Q: The target is a universal stress protein from Desulfobacterales: MFKNILVPIDITKESSWTSIFPFAIAQAEKFDSKLNVMTVLDLKFVKMMNLVQADFGINAYKFPKDFRDEYMGKIEKQLEILMNERIPKNIETECFVREGKAYAEILTAAKELKADLIIIKASHQSAIKEYVLGGNSSQVMRYAKCPVLIVRNA

The starting design is a 70-residue minibinder: SKELEEKLSQVRQQILTIDDISFFKSLDKAAEEGEEIVDQIEEKDKEEVEEELIPFLDFVLEIINKFSKQ

Modelled complex:
Amino acid sequence: MFKNILVPIDITKESSWTSIFPFAIAQAEKFDSKLNVMTVLDLKFVKMMNLVQADFGINAYKFPKDFRDEYMGKIEKQLEILMNERIPKNIETECFVREGKAYAEILTAAKELKADLIIIKASHQSAIKEYVLGGNSSQVMRYAKCPVLIVRNA
Amino acid sequence: SKELEEKLSQVRQQILTIDDISFFKSLDKAAEEGEEIVDQIEEKDKEEVEEELIPFLDFVLEIINKFSKQ
Repeated sequence: MFKNILVPIDITKESSWTSIFPFAIAQAEKFDSKLNVMTVLDLKFVKMMNLVQADFGINAYKFPKDFRDEYMGKIEKQLEILMNERIPKNIETECFVREGKAYAEILTAAKELKADLIIIKASHQSAIKEYVLGGNSSQVMRYAKCPVLIVRNA
Repeated sequence: SKELEEKLSQVRQQILTIDDISFFKSLDKAAEEGEEIVDQIEEKDKEEVEEELIPFLDFVLEIINKFSKQ
């Protein structure tokens, strides 16, 4: 039970992983689970650079398509460093980075990994309402084919 | 323009030399402003967009220099 856990985080937001990692670690220690930590990138800066290059007639050769892959690789390295610092070595882990819509990439990864649990953080609460699920969390809950555990700020 | 091309090339070359996650967080914040400028290309004169884009790229290069001092 819960042998293959998917843990999506936003590596650029400390609150994303500081609240999730202790919970995910506790589950993995209890069930002897593998943790698959992922982050999904919007790549706004890369998309903006590519758009400027195309619209102003700048040769795509100066900004090759592998620039995206190199950029994502840098972020994946930072994710590896974070996991090495924060997740005990006795827990089997893997990490990866995807690009696209967060909920869609999470669902695809869960299917590919045959995840039996997804642990995600609830979206930011509004100033008026406490804990409102964002679009990504809501979509993951709606379409996931395995249990989804939502971590909320208490 | 040649100035725009030079700054874009500098940003591309230098951005990959930094591995600090704080840099990428700063870059994502800056991208929101740059995205607004670029979104206006179809609605505005490209020369007007370029006039806003060049200072934005200088700001990005400033961020890169801050993290490159390490």

Where do they meet?

A: The binder's three helices cover a largely hydrophobic patch that includes the target's Phe45, Met48, Met49, Phe56, Phe67 and Tyr71, bordered by its polar Lys44, Lys74 and Gln78. All structures and binding outcomes here are computed, not measured. Each round makes substitutions in the binder's best version so far, the reference.

Q: The first round puts arginine in place of Leu16, which touches target Phe67, Glu70 and Lys74, and lysine in place of Leu27, which touches target Phe45 and Tyr71. Where does the variant stand?

A: Far behind the reference, with no reliable pose predicted. Charges against those aromatic rings are probably costly, though either substitution could be responsible.

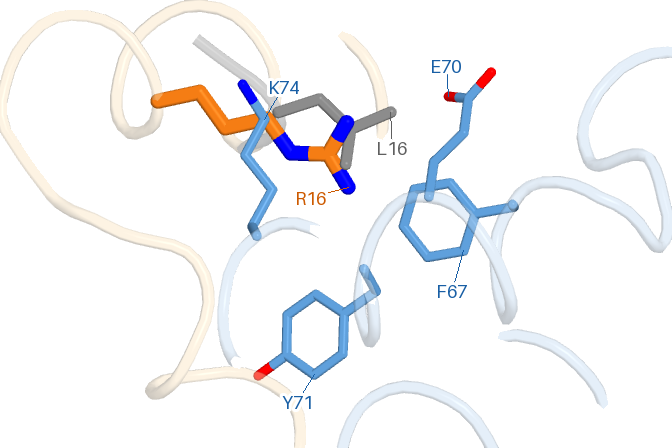
Arginine in place of Leu16, overlaid on the reference pose near target Phe67 and Lys74, with the old side chain gray, the new orange and target residues blue. Only one of the repeated predictions is pictured each time, with dashes for its possible hydrogen bonds; some don't hold up in repeat predictions, and the text doesn't count them.

Q: Glu35, in the second helix, grazes target Lys44 and Met48. What does methionine in its place do to affinity?

A: Raises it, by prediction, and this becomes the reference. Met35 settles against target Met48 and Leu51, which likely suit a flexible nonpolar chain better than a carboxylate.

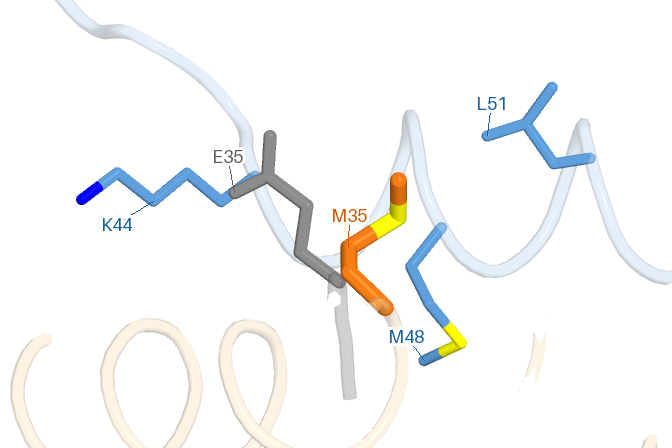
Methionine in place of Glu35, with target Lys44, Met48 and Leu51.

Q: In the first helix, Ser9 touches target Tyr61, and Ile15 touches target Phe45, Phe67 and Tyr71. Any penalty from asparagine in place of Ser9 with methionine in place of Ile15?

A: None predicted, and no bonus either, so the reference stays. Met15 meets the same rings, while Asn9 finds no lasting partner.

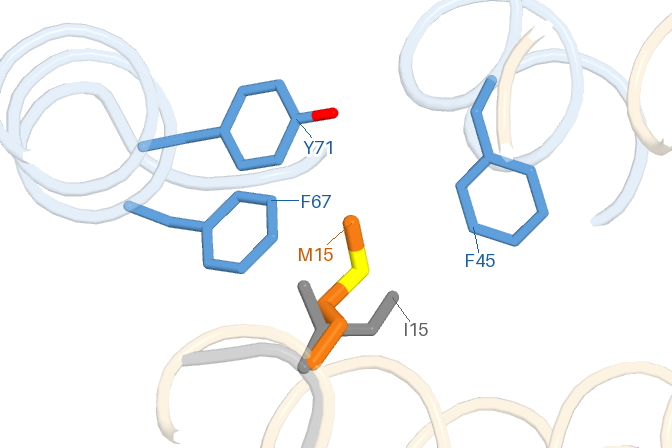
Methionine in place of Ile15, with target Phe45, Phe67 and Tyr71.

Q: Could isoleucine in place of Glu5, which rests on target Ile58 and Tyr61, boost binding alongside leucine in place of Phe56, the binder residue on target Met48?

A: No, predicted binding falls sharply, and no dependable pose emerges. Losing the ring against Met48 may matter, but the two effects cannot be separated.

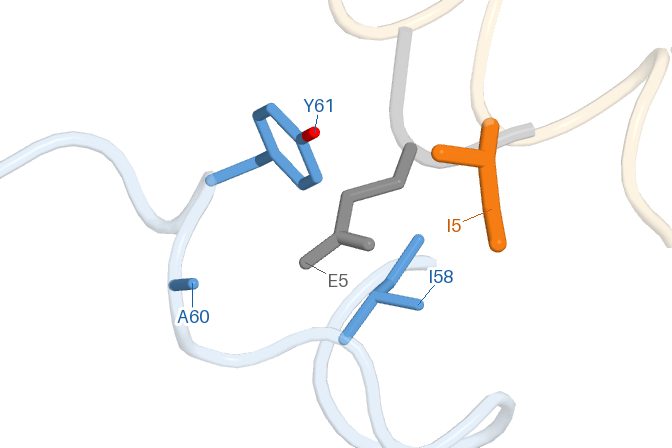
Isoleucine in place of Glu5, with target Ile58, Ala60 and Tyr61.

Q: In what direction, if any, would valine in place of Ile15, among those target rings, move binding?

A: Upward in the prediction, giving a new reference. Val15 keeps target Phe45 and Tyr71 but leaves Phe67, while the binder's Leu4 reaches target Val52 and its Leu8 and Arg12 reach target Gln53. The smaller side chain may let the helix seat better.

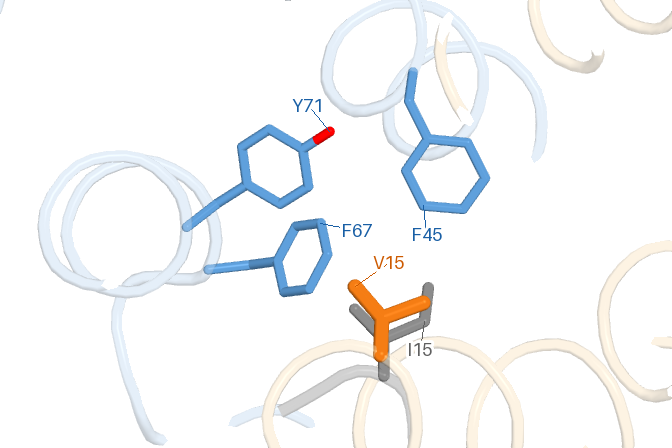
Valine in place of Ile15, with target Phe45, Phe67 and Tyr71.

Q: The binder's loop residue Asp19 forms a salt bridge with target Lys74, and its Ile21 touches target Ile11 and Gln78. Where do valine in place of Asp19 and leucine in place of Ile21 leave the design?

A: Behind the reference in predicted binding. Leu21 keeps the same partners, and Val19 lies against target Lys74 and Gln78. The lost charge pairing is a plausible cause, though not an isolated one.

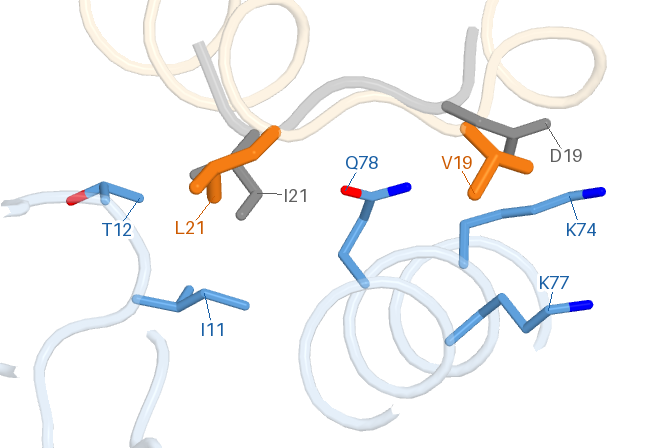
Leucine in place of Ile21 and valine in place of Asp19, with target Ile11, Lys74 and Gln78.

Q: Val15 touches target Phe45 and Tyr71, while Lys46, in the third helix, touches target Phe56 and hydrogen-bonds to the backbone of target Asp55. What do leucine in place of Val15 and leucine in place of Lys46 do to affinity?

A: Lower the predicted affinity greatly. Leu46 keeps target Phe56 but cannot make the hydrogen bond, and Leu15 trades target Tyr71 for Phe63 and Phe67. Either the missing bond or crowding at position 15 could explain it.

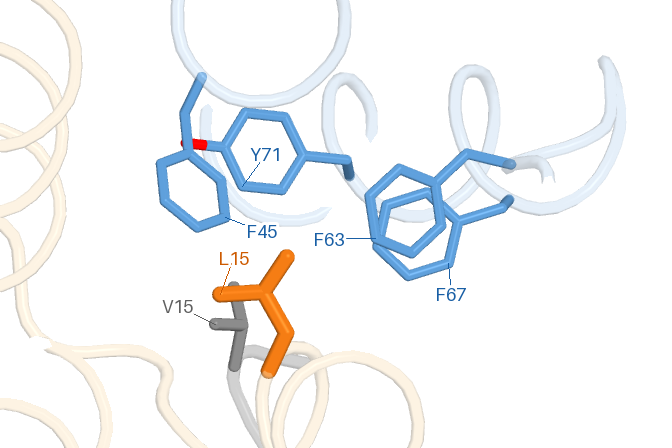
Leucine in place of Val15, with target Phe45, Phe63, Phe67 and Tyr71.

Q: Leu8 sits among target Met49, Val52, Gln53, Ile58 and Phe63, and Phe24 against target Tyr71, Lys74 and Ile75. Any penalty from tryptophan in place of Leu8 with asparagine in place of Phe24?

A: None; the prediction is a bonus, and both carry forward. Trp8 keeps leucine's partners, adds target Ala60 and hydrogen-bonds to the backbone of target Met49. Asn24 touches target Ile11 and hydrogen-bonds to Gln78, and the binder's Arg12 gains a salt bridge with target Glu70. Both new residues seem to combine fit with a polar anchor, so neither gets sole credit.

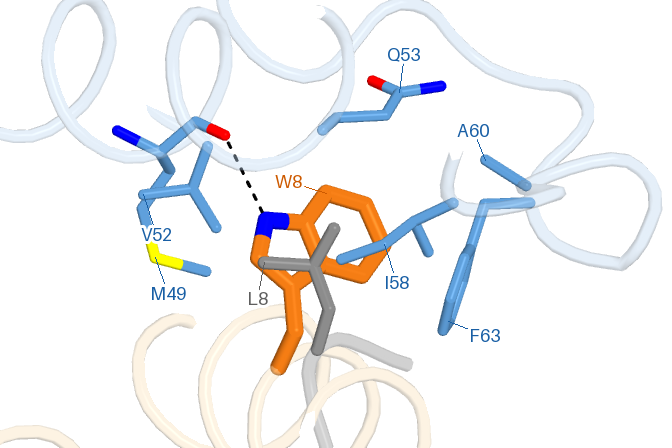
Tryptophan in place of Leu8, with target Met49, Val52, Ala60 and Phe63.

Q: Ile21 now nestles among target Ile11, Trp17, Gln78, Leu79 and Leu82, and Glu50 touches target Phe56. Could asparagine in place of Ile21 with alanine in place of Glu50 boost binding?

A: No, predicted binding drops steeply, leaving no trustworthy pose. An amide probably suits that greasy pocket poorly, although shortening Glu50 may contribute.

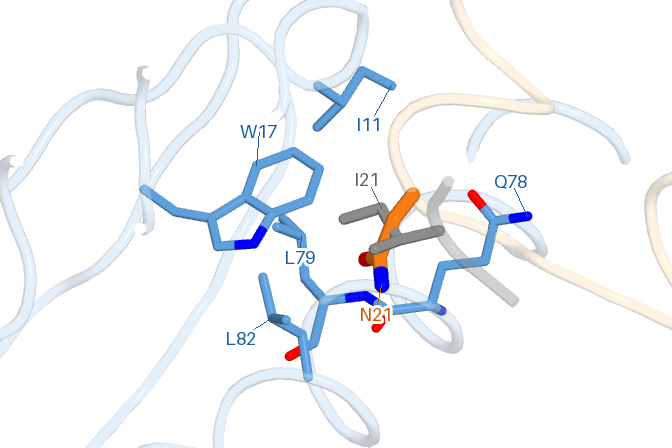
Asparagine in place of Ile21, overlaid on the reference pose near target Ile11, Trp17 and Leu82.

Q: Gly34 hardly reaches target Met48, and Val49 rests on target Phe56. Which way would glutamate in place of Gly34 with leucine in place of Val49 move binding?

A: Far downward in the prediction, with the pose uncertain. Both add bulk, and one adds charge near Met48, so crowding or a buried charge is possible.

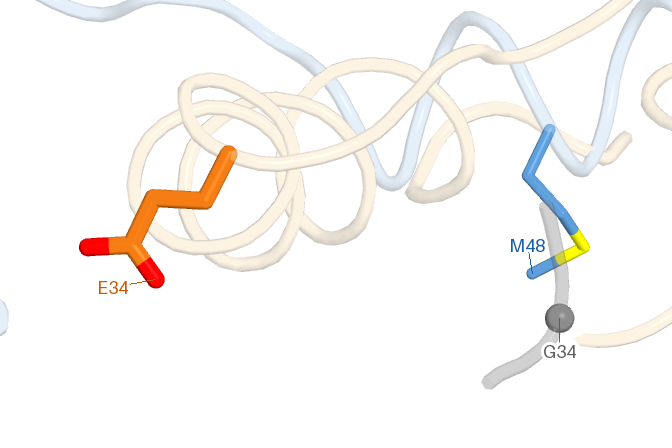
Glutamate in place of Gly34, overlaid on the reference pose near target Met48.

Q: Leu4 touches target Phe56, and Leu57 only brushes target Met49. Where does a variant with valine in place of Leu4 and tyrosine in place of Leu57 stand?

A: Far behind the reference, with no convincing predicted pose. Valine may fall short of its partner, or tyrosine may disturb the binder's own packing.

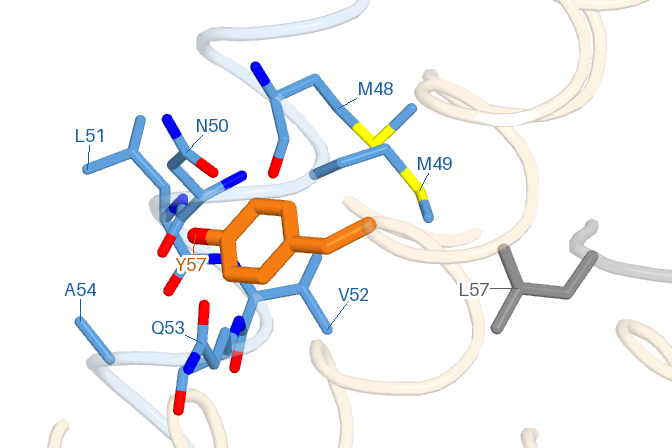
Tyrosine in place of Leu57, overlaid on the reference pose near target Met48, Met49 and Val52.

Q: Phe23 makes only glancing contact with target Lys74 and Gln78. What does asparagine in its place do to affinity?

A: Lowers it greatly, by prediction. Asn23 just skims target Thr12 and Lys13, and the binder's distant Trp8, Arg12 and Gln13 lose contacts. Its own contacts do not explain this; perhaps the ring supports the binder's fold.

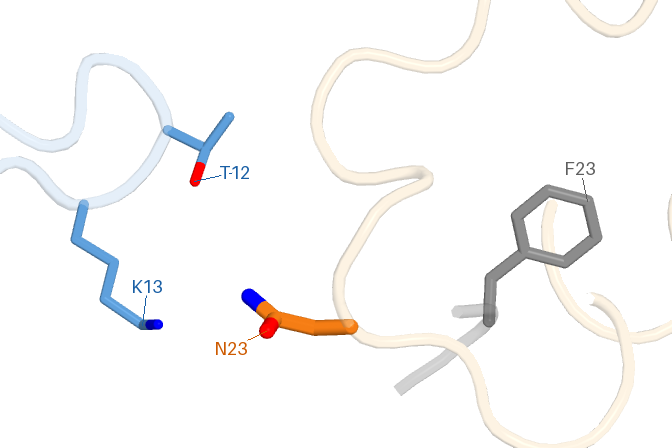
Asparagine in place of Phe23 near target Thr12 and Lys13, with the old binder overlaid on the new pose.

Q: Trp8 fills the pocket by target Met49, and Asp19 now pairs with target Lys77 and touches Ile81. Any penalty from lysine in place of Trp8 with proline in place of Asp19?

A: Yes, a heavy predicted penalty, and no reliable pose. Lysine brings charge to a mostly nonpolar pocket, while proline removes a salt bridge and constrains the loop; either might suffice.

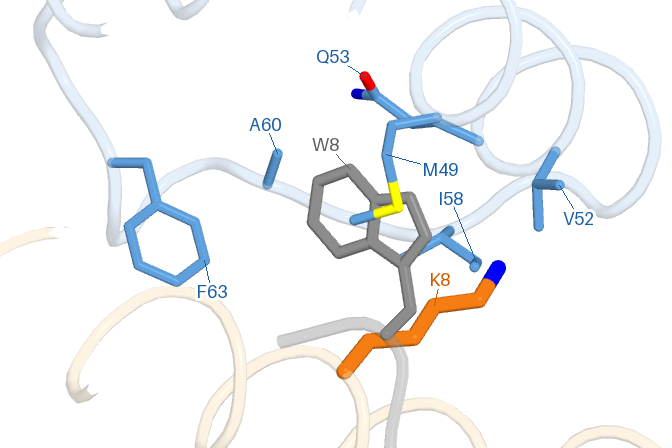
Lysine in place of Trp8, overlaid on the reference pose near target Met49, Val52 and Phe63.

Q: Could glycine in place of Val49, which rests on target Phe56, boost binding?

A: No, it is expected to reduce binding. Gly49 scarcely reaches the ring, and contacts shift around the binder's loop. Lost packing and a floppier helix are likely reasons.

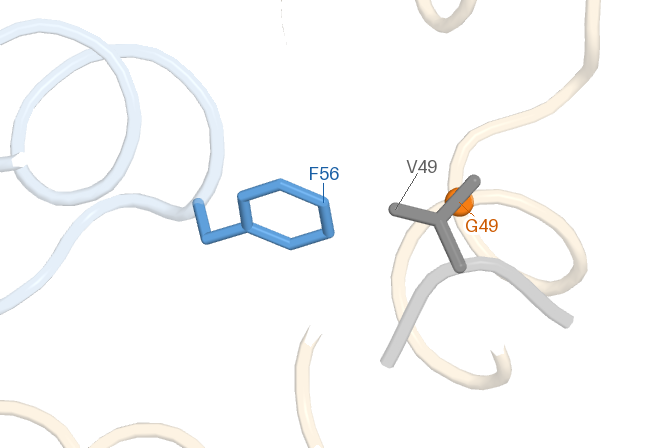
Glycine in place of Val49, with target Phe56.

Q: Arg12 lies on target Phe63 and Phe67 and bonds to target Glu70 and the Lys65 backbone, while Asn24 bonds to target Gln78. Which way would isoleucine in place of Arg12 with tryptophan in place of Asn24 move binding?

A: Steeply downward, as modelled. Ile12 touches target Met49, Tyr61 and Phe63, and Trp24 touches target Val46, Phe67 and Tyr71. This packing apparently cannot repay the lost polar bonds and the binder's reduced contact at Trp8.

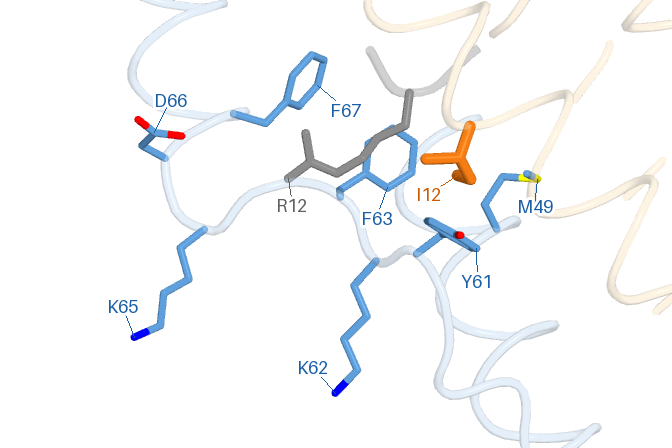
Isoleucine in place of Arg12, with target Met49, Tyr61, Phe63 and Phe67.

Q: Val15 now touches target Phe45 and Phe67. Where does methionine in its place leave the design?

A: Far behind the reference in predicted binding. Met15 adds target Tyr71, but the binder's Trp8 loses target Ala60, and its loop loses bonds to target Lys77 and Gln78. Methionine was tolerated earlier, alongside Asn9 and compared with isoleucine, so room here probably depends on the surrounding design.

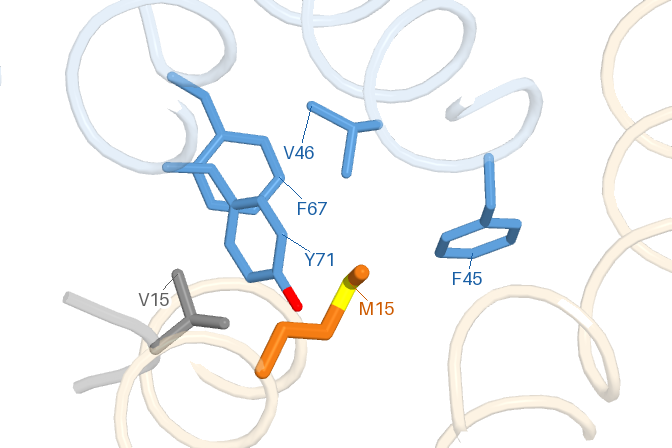
Methionine in place of Val15, with target Phe45, Phe67 and Tyr71.

Q: Arg12 links to target Glu70 and Lys65, and Ala31 sits against target Lys44 and Phe45. What do valine in place of Arg12 and methionine in place of Ala31 do to affinity?

A: Lower the predicted affinity sharply. Val12 touches target Met49, Phe63 and Phe67 without polar bonds, Met31 adds target Met48, and the binder's Trp8 loses its hydrogen bond. Both variants lacking Arg12 fare badly, suggesting it matters, though each carries another substitution.

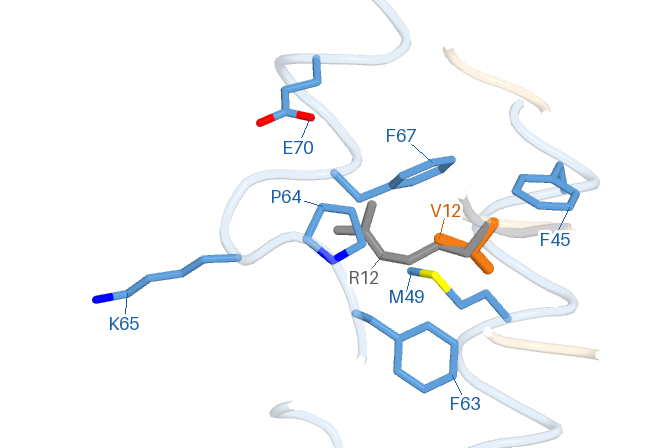
Valine in place of Arg12, with target Met49, Phe63, Phe67 and Glu70.

Q: Any penalty from isoleucine in place of Val38, which touches target Leu51?

A: None predicted, and no bonus either, so valine stays. Ile38 adds target Met48 and Val52 while the binder's Met35 loses target Lys44, perhaps an even trade.

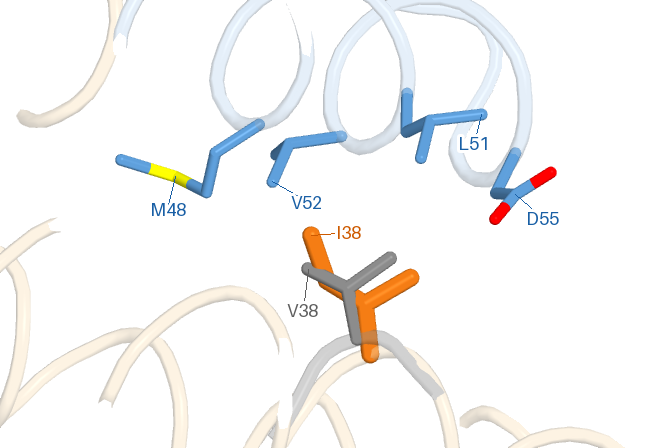
Isoleucine in place of Val38, with target Met48, Leu51 and Val52.

Q: Phe23 grazes target Lys74 and Gln78, and Ala31 meets target Lys44 and Phe45. Could tyrosine in place of Phe23 with tyrosine in place of Ala31 boost binding?

A: No, predicted binding is far weaker, with no dependable pose. A ring may not fit where alanine sits, though position 23 is also sensitive.

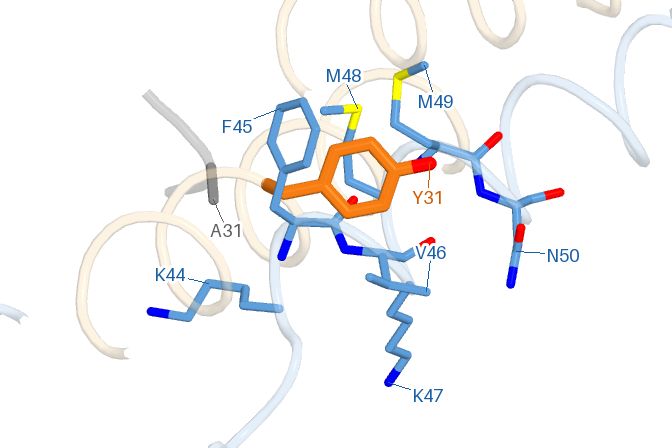
Tyrosine in place of Ala31, overlaid on the reference pose near target Lys44, Phe45 and Met48.

Q: Which design is best overall?

A: The one carrying Trp8, Val15, Asn24 and Met35, predicted with a confident interface to bind far better than the start: SKELEEKWSQVRQQVLTIDDISFNKSLDKAAEEGMEIVDQIEEKDKEEVEEELIPFLDFVLEIINKFSKQ

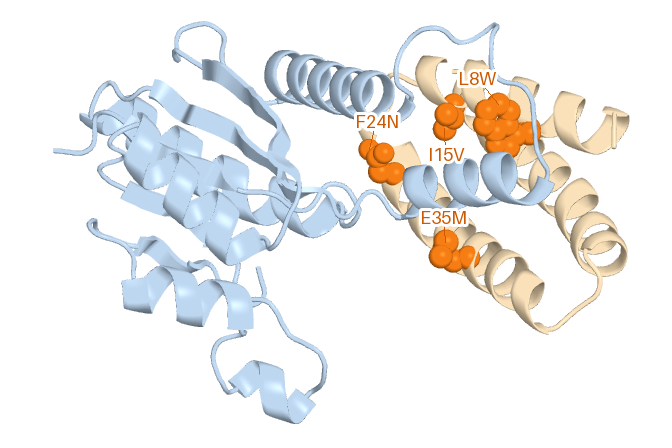
The final complex, with the target pale blue, the binder pale orange and side chains that differ from the start as orange spheres.

Q: What does this target want from a binder?

A: The predictions favor nonpolar side chains sized to their sites: methionine at binder position 35 against target Met48 and Leu51, compact valine at 15 against target Phe45 and Phe67, and valine at 49 on target Phe56. They also favor keeping Phe23, despite its scant target contact.

From paired substitutions, and so less certainly, they favor tryptophan at 8 in the target's Met49 pocket, asparagine at 24 by target Gln78, and hydrophobic residues at 16, 21 and 27. The binder's Arg12, Asp19 and Lys46 appear to supply useful salt bridges and hydrogen bonds.

The predictions argue against putting charge on the hydrophobic patch, trading those polar anchors for nonpolar residues, or enlarging Val15 and probably Ala31. Extra contacts at one position seem to help only when the rest of the interface stays seated.